# Tuning a helical minibinder against MutT

The target is the DNA mismatch repair protein MutT from Sporolactobacillaceae: MIRVDVAYAIILDEKQEKILMVENNRGNHNEWSLPGGEREKGETLEEAVTREVQEETGLAVEVGDVFSVNETFLDEQTHALFITMWANITGGTQEIQRPEEILAIEWKSLEEADRLMPYFPNGISALIQKHSNAVYHFESKV

The starting binder is a 65-residue minibinder: MDKSEIQALRQFLAQMRKMMRENGIPEEEIDEFQKETLEIYYTSDDDPDDIIELLKEMVEEKVAQ

Co-folded model of the target and the binder:
């Protein structure tokens, strides 16, 4: 069984009306997602989110609590967890860092984000409205 | 399978299930259709993105019945 952890950042603007998204280069068709990517061996969730946001958008963030966990089995051998973490911008300059992988960085309305991310039941906007939040606590690393 | 491929397949499956529910297809039939689409996806030799486009057409045909 292959375990895959993908860590994403949910970042809202100050008015909490828009969410930061990236357009991923897929060749034949492109796809919008939250900034994020696969957690690397030895990384905490906080480290993975911080690294991926910087690598994709140039922004520095402070990572907060868990927003959501989505789970799926992609096949008989692959079990994926998608962990979305709250994050706030603390610095950096919004700029595409990996143009071969990321085509655009854009603040999307919540309505558009719901359309772009069908894997959130009832839309990501509904989870935001009910203040979806679970404590994230890093205990230790050996 | 890299992050981009995982995300694409995930998005397709979520969109497929949403479309089928909106057209009144019961969960049991959706689960069976998903199994069929995943079998095609993992057994094809073609580019994963080209396969996803084919699978989207299959979903459209299924919901049009």
């Amino acid at each position: 069984m292959i375990r895959v952890d993908v860590a994403y950042a949910i970042i809202l603007d100050e008015k909490q009306e828009k969410i930061l998204m990236v357009e991923n280069n897929r060749g034949n068709h492109n796809e919008w997602s939250l900034p994020g990517g696969e957690r690397e061996k030895g990384e905490t969730l906080e480290e993975a989110v911080t690294r991926e946001v910087q690598e994709e958008t140039g922004l520095a963030v402070e990572v907060g609590d868990v927003f959501s966990v989505n789970e799926t089995f992609l096949d008989e051998q692959t079990h994926a967890l998608f962990i979305t973490m709250w994050a706030n911008i603390t610095g950096g300059t919004q700029e595409i860092q990996r143009p071969e992988e990321i085509l655009a960085i854009e603040w999307k309305s919540l309505e558009e984000a719901d359309r772009l991310m069908p894997y959130f039941p009832n839309g990501i906007s509904a989870l935001i409205q009910k203040h979806s939040n679970a404590v994230y606590h890093f205990e230790s690393k050996v | 399978m890299d992050k981009s491929e995982i995300q694409a397949l995930r998005q397709f499956l979520a969109q497929m299930r949403k479309m089928m529910r909106e057209n009144g297809i019961p969960e049991e039939e959706i689960d069976e259709f998903q199994k069929e689409t995943l079998e095609i996806y993992y057994t094809s030799d073609d580019d994963p993105d080209d396969i996803i486009e084919l699978l989207k057409e299959m979903v459209e045909e299924k919901v049009a019945q």

The binder's first helix lies across target strands bearing V4, Y8, G37, L74 and F82, and reaches the loop residues P118 and Y119. Its second helix meets target L74 and D75, and its third faces the target loop carrying R26, N28 and H29.

All structures and changes in binding here come from computation, with no measurement to confirm them. Each round modifies the baseline, the best design so far, and substitutions carry forward only if they yield a new baseline.

## The first helix and its flanking contacts

Round 1 changes S to D at position 4 and L to Q at position 9. The serine's backbone hydrogen-bonds to target R26, and the leucine rests on target L74. Assessed together, they are predicted to perform like the baseline. D4 adds a salt bridge to R26 and Q9 bonds to the L74 backbone, but binder D50 loses its bond to target N28, so gains and losses may cancel.

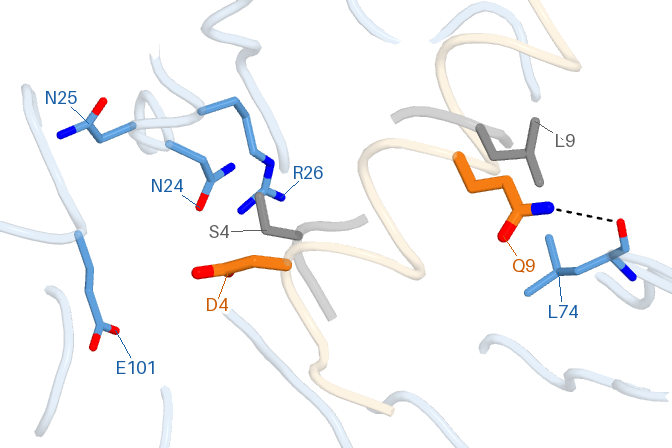
S to D at position 4 and L to Q at position 9 near target R26 and L74, with old side chains gray, new ones orange and target residues blue. In every panel, a dashed line is a polar contact in that particular model; the text counts only contacts that most of the models share.

In round 2, consider R to E at position 10, which lies against target F82 and Y119, and D to E at position 49, which pairs with target R26. Together they tend to worsen predicted binding. No reliable pose emerges, though glutamate plausibly covers aromatic rings less well than arginine.

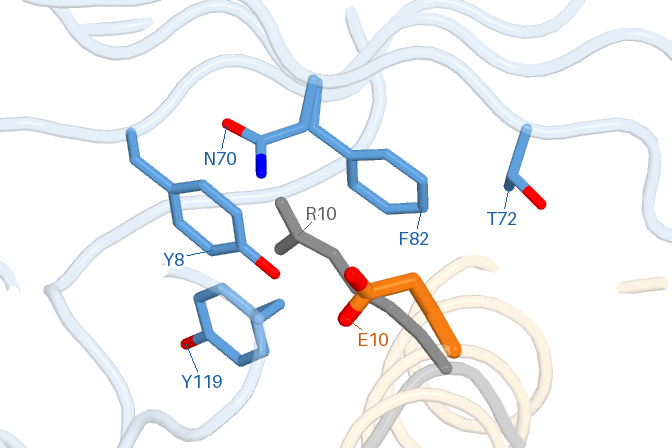
R to E at position 10, with target F82 and Y119.

Round 3 tries Q to M at position 11 and Y to F at position 42. The old side chains hydrogen-bond to the target backbone at L116 and L74, respectively. The computed effect on binding is neutral. Both bonds go, but M11 touches target E31 and P118 while F42 stays against L74 and D75, so packing perhaps compensates.

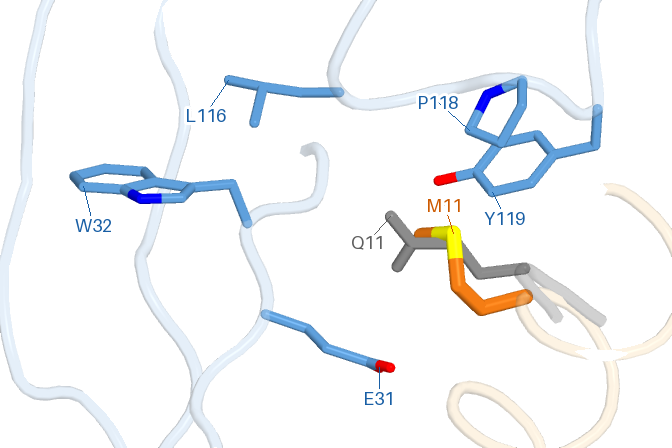
Q to M at position 11, with target E31, L116 and P118.

Round 4 substitutes S to L at position 4, beside target R26, and Q to H at position 7, which hydrogen-bonds to target Y8 and Y119. Here the prediction is that binding stays flat. The placement is uncertain, making this weak evidence that either residue is dispensable.

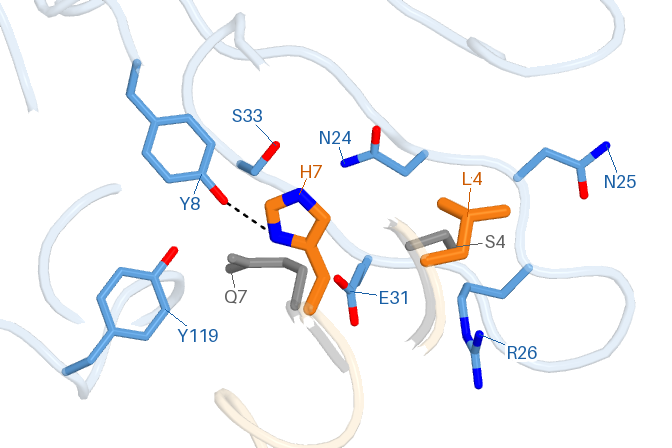
S to L at position 4 and Q to H at position 7, with target Y8, R26 and Y119.

Round 5 combines L to F at position 9 and Y to F at position 42, both on target L74, with I to Q at position 52, which grazes target H29. The binder ends up binding worse in the prediction. Without a trustworthy pose, the cause stays open.

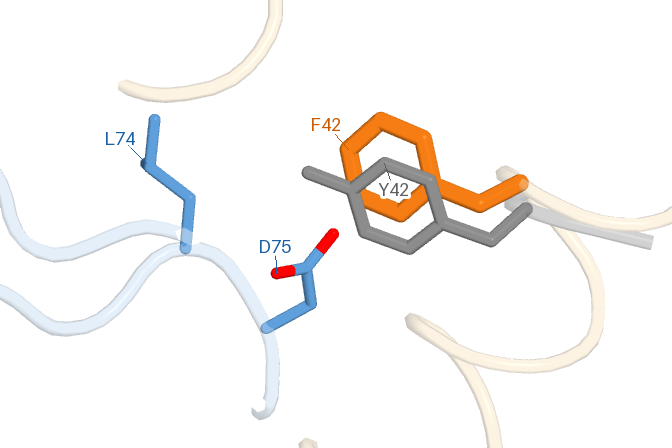
Y to F at position 42, with target L74 and D75.

## Along the face of the first helix

Round 6 assesses Q to R at position 15, which only brushes target P118. The binder is expected to match the baseline. R15 settles onto the proline, while contacts with target V4 and N28 slip elsewhere, perhaps offsetting it.

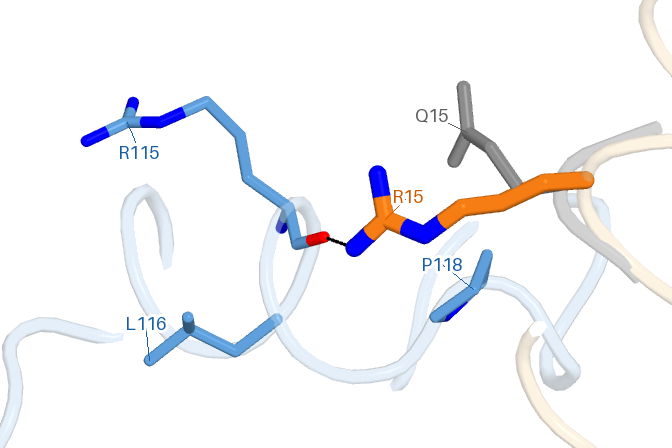
Q to R at position 15, with target P118.

For round 7, take K to R at position 3, against target G37, and Q to D at position 11, bonded to the target's L116 backbone. The pair tends to weaken modelled binding. The pose is unresolved, but a short, charged aspartate may serve poorly beside target P118.

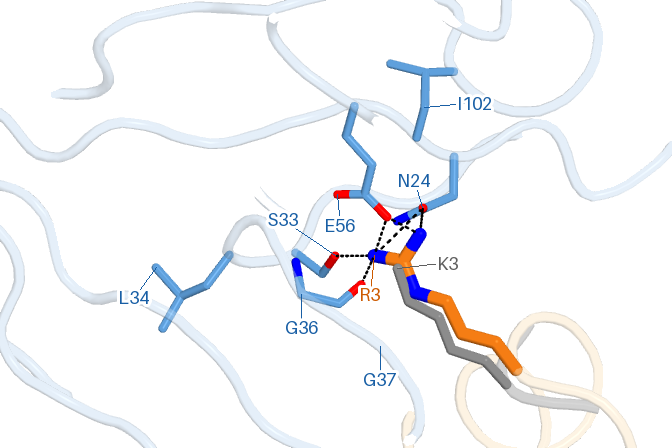
K to R at position 3, with target G36, G37 and E56.

Round 8 changes A to P at position 14, which nestles against target P118 and Y119. The predicted effect is negative. There is no dependable structure, but proline lacks a backbone amide hydrogen and probably disrupts the helix.

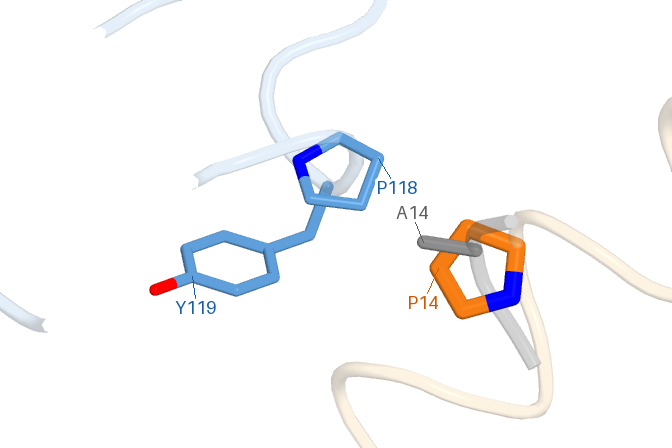
A to P at position 14, with target P118 and Y119.

Round 9 makes I to F at position 6, R to M at position 10 and Q to Y at position 11. The originals touch target V4, L74 and F82; F82 and Y119; and L116 and P118, respectively. The computed call is that binding is down. Crowding is conceivable, but no convincing pose is available to test it.

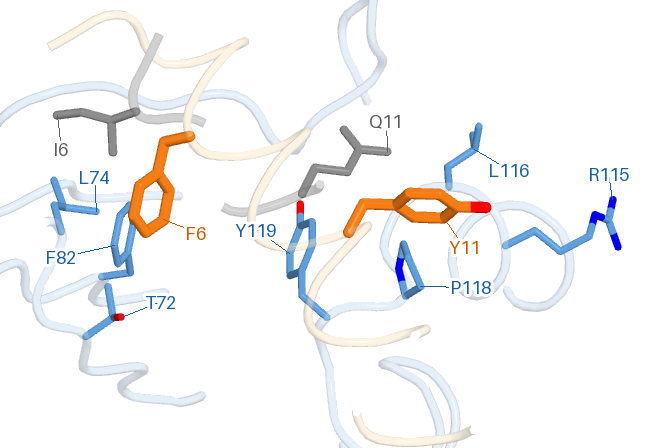
I to F at position 6 and Q to Y at position 11, with target L74, F82 and P118.

## The amino-terminal end against the strands

Round 10 makes I to A at position 6, where isoleucine contacts target V4, L74 and F82. The binder ends up with better predicted binding and becomes the baseline. A6 touches only F82, while binder M1 reaches target E52 and binder K3 moves off G37. The smaller side chain may let the helix end reseat.

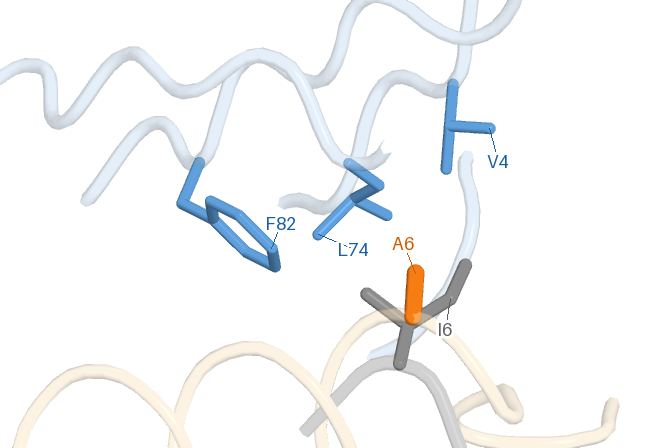
I to A at position 6, with target V4, L74 and F82.

Round 11 assesses K to H at position 3, Q to F at position 11 and Y to F at position 42. K3 now bonds to the target backbone at L34 and G36 and pairs with target E56; Q11 meets target L116 and P118, and Y42 meets L74 and D75. The variant is predicted to underperform the baseline. H3 lies on target V6, G37 and E38, and F11 on E31 and P118. Losing the lysine's polar bonds may cost something, but no substitution is isolated.

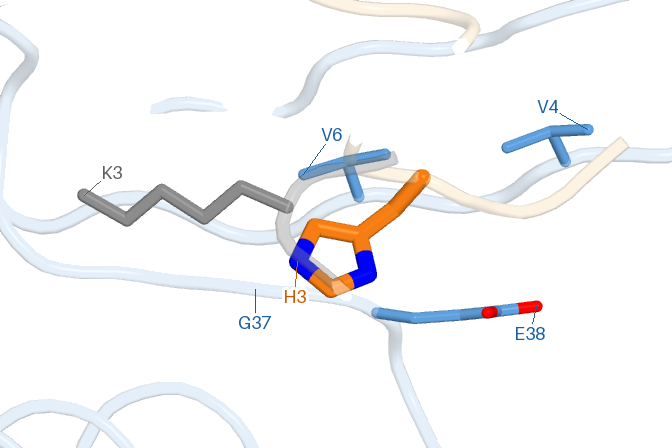
K to H at position 3, with the old binder laid onto the new pose near target V6, G37 and E38.

In round 12, consider K to W at position 3, replacing that same polar-bonded lysine. It improves predicted binding greatly and gives the new baseline. W3 covers target V6, G37 and E38; elsewhere, binder M1 moves onto L74, S4 adds a bond to R26, and Y42 regains its L74 backbone bond. Glycine leaves the target backbone exposed, and the broad indole probably covers it better than histidine can.

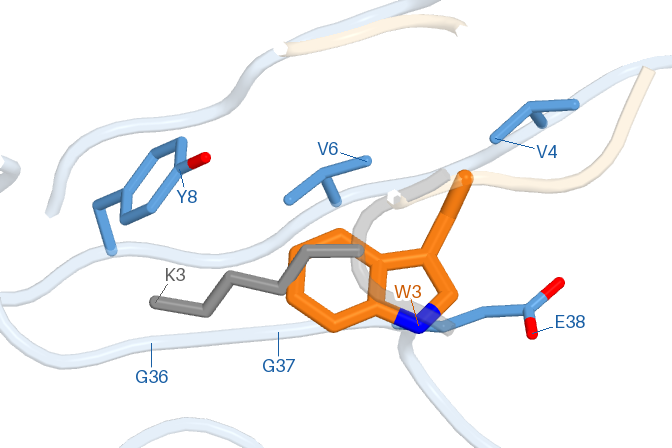
K to W at position 3, with the old binder laid onto the new pose near target V6, G37 and E38.

## The loops around target R26 and P118

Round 13 brings S to K at position 4, Q to F at position 11 and Y to F at position 42. The old residues hydrogen-bond to target R26, L116 and L74, respectively. The modelled effect on binding is negative. F11 contacts target E31, P118 and Y119, but K4 puts positive charge beside R26 and F42 cannot hydrogen-bond through its side chain. Repulsion is a plausible contributor.

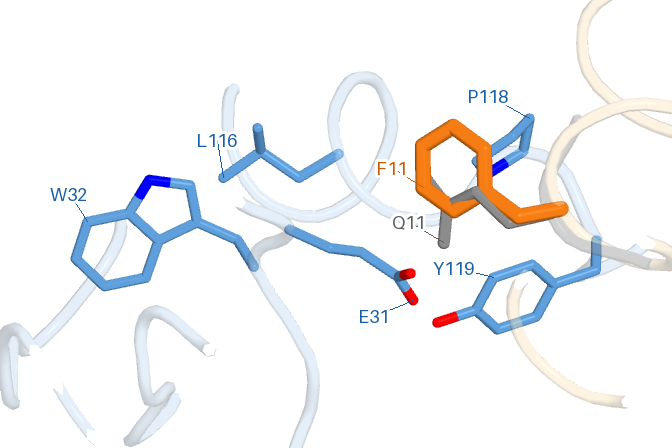
Q to F at position 11, with target E31, P118 and Y119.

Round 14 tries A to G at position 14, where the methyl group meets target P118 and Y119. The call is that predicted binding is sharply down. G14 hardly reaches P118, and binder Q11 loses its packing on target E31 and Y119. Glycine likely both leaves a gap and loosens the helix.

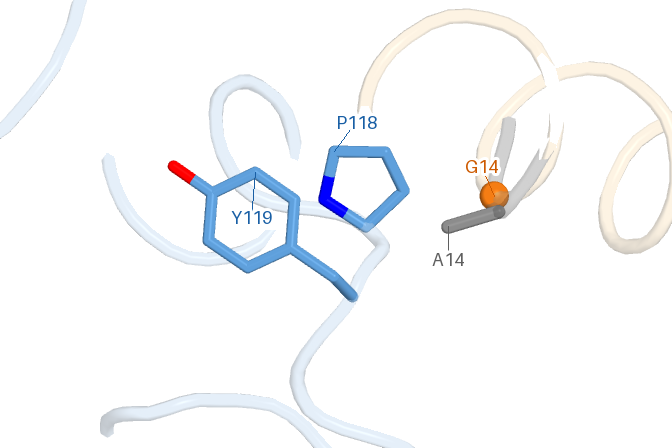
A to G at position 14, with target P118 and Y119.

Round 15 makes T to S at position 37, E to A at position 53 and K to L at position 56. T37 has no persistent target contact, E53 rests on target H29, and K56 skims it. The binder ends up binding better by prediction, and all three enter the baseline. A53 touches target N28 and H29, binder I52 and D49 gain contacts with H29, and S37 and L56 contribute little directly. Removing long charged side chains may let this loop approach, though the credit cannot be divided.

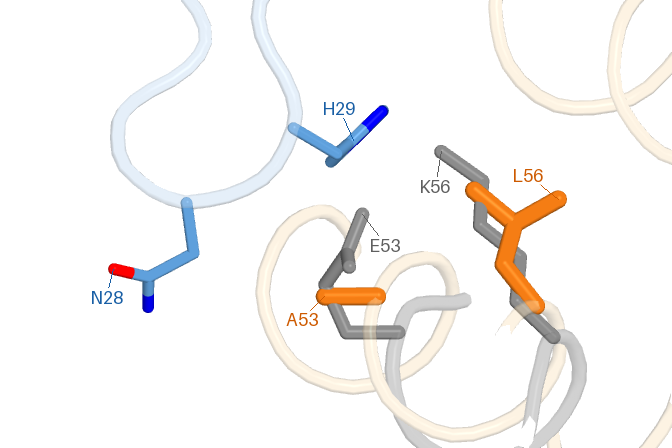
E to A at position 53 and K to L at position 56, with target N28 and H29.

Round 16 assesses Q to F at position 11 and K to R at position 18. Q11 bonds to the target's L116 backbone and touches P118 and Y119, while K18 hovers near target D114, R115 and P118. The binder is predicted to outperform the baseline and replaces it. F11 packs against E31, P118 and Y119, and R18 hydrogen-bonds to the D114 and R115 backbone, a job suited to arginine's several donors. F11 also appeared in two weaker variants, so its own contribution is uncertain.

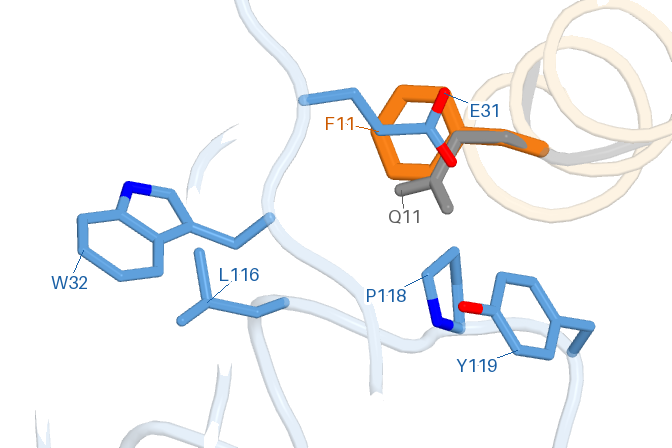
Q to F at position 11, with target E31, P118 and Y119.

For round 17, consider Q to E at position 7, which bonds to target Y8, E31 and Y119, and L to I at position 9, on target L74. These tend to worsen computed binding. I9 keeps its contact, and E7 retains Y8 and pairs with R26 but loses the other bonds. Glutamate lacks the amide donor and may be repelled by E31.

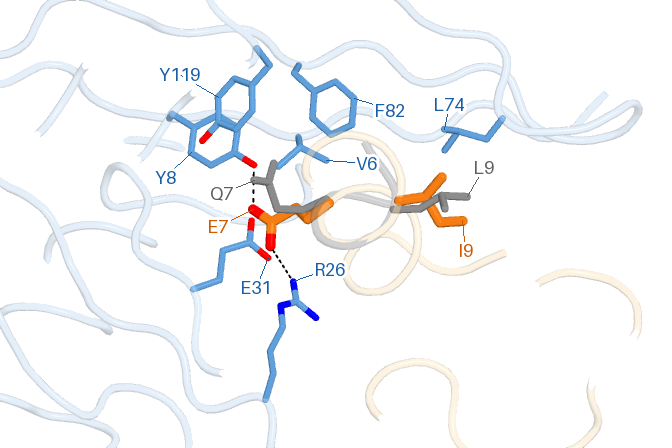
Q to E at position 7 and L to I at position 9, with target Y8, R26, E31 and L74.

## The assembled interface

The best design comes from round 16 and carries W3, A6, F11, R18, S37, A53 and L56. It has a confidently modelled interface and is predicted to bind far better than the start: MDWSEAQALRFFLAQMRRMMRENGIPEEEIDEFQKESLEIYYTSDDDPDDIIALLLEMVEEKVAQ

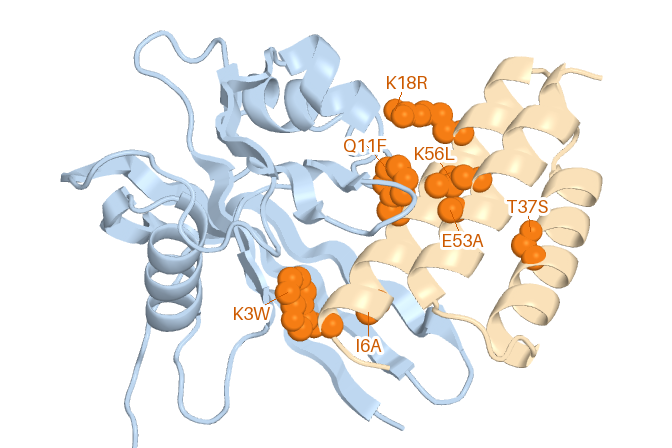
The final complex, with the target pale blue, the binder pale orange and side chains that differ from the start as orange spheres.

The predictions favor a first helix with tryptophan at position 3 over target V6, G37 and E38, a small residue at 6, and alanine at 14 against target P118 and Y119. These have the clearest support, from single substitutions.

Combined changes suggest keeping glutamine at binder position 7 for its hydrogen bonds, arginine at 10 and phenylalanine at 11 around target Y119, and arginine at 18 for the target backbone. They also support tyrosine at 42 beside target L74 and D75, aspartate at 49 for target R26, and uncharged residues at 53 and 56 facing target H29.

The predictions disfavor glycine or proline at binder position 14 and, less certainly, positive charge at 4 or acidic residues at 7, 10 and 11.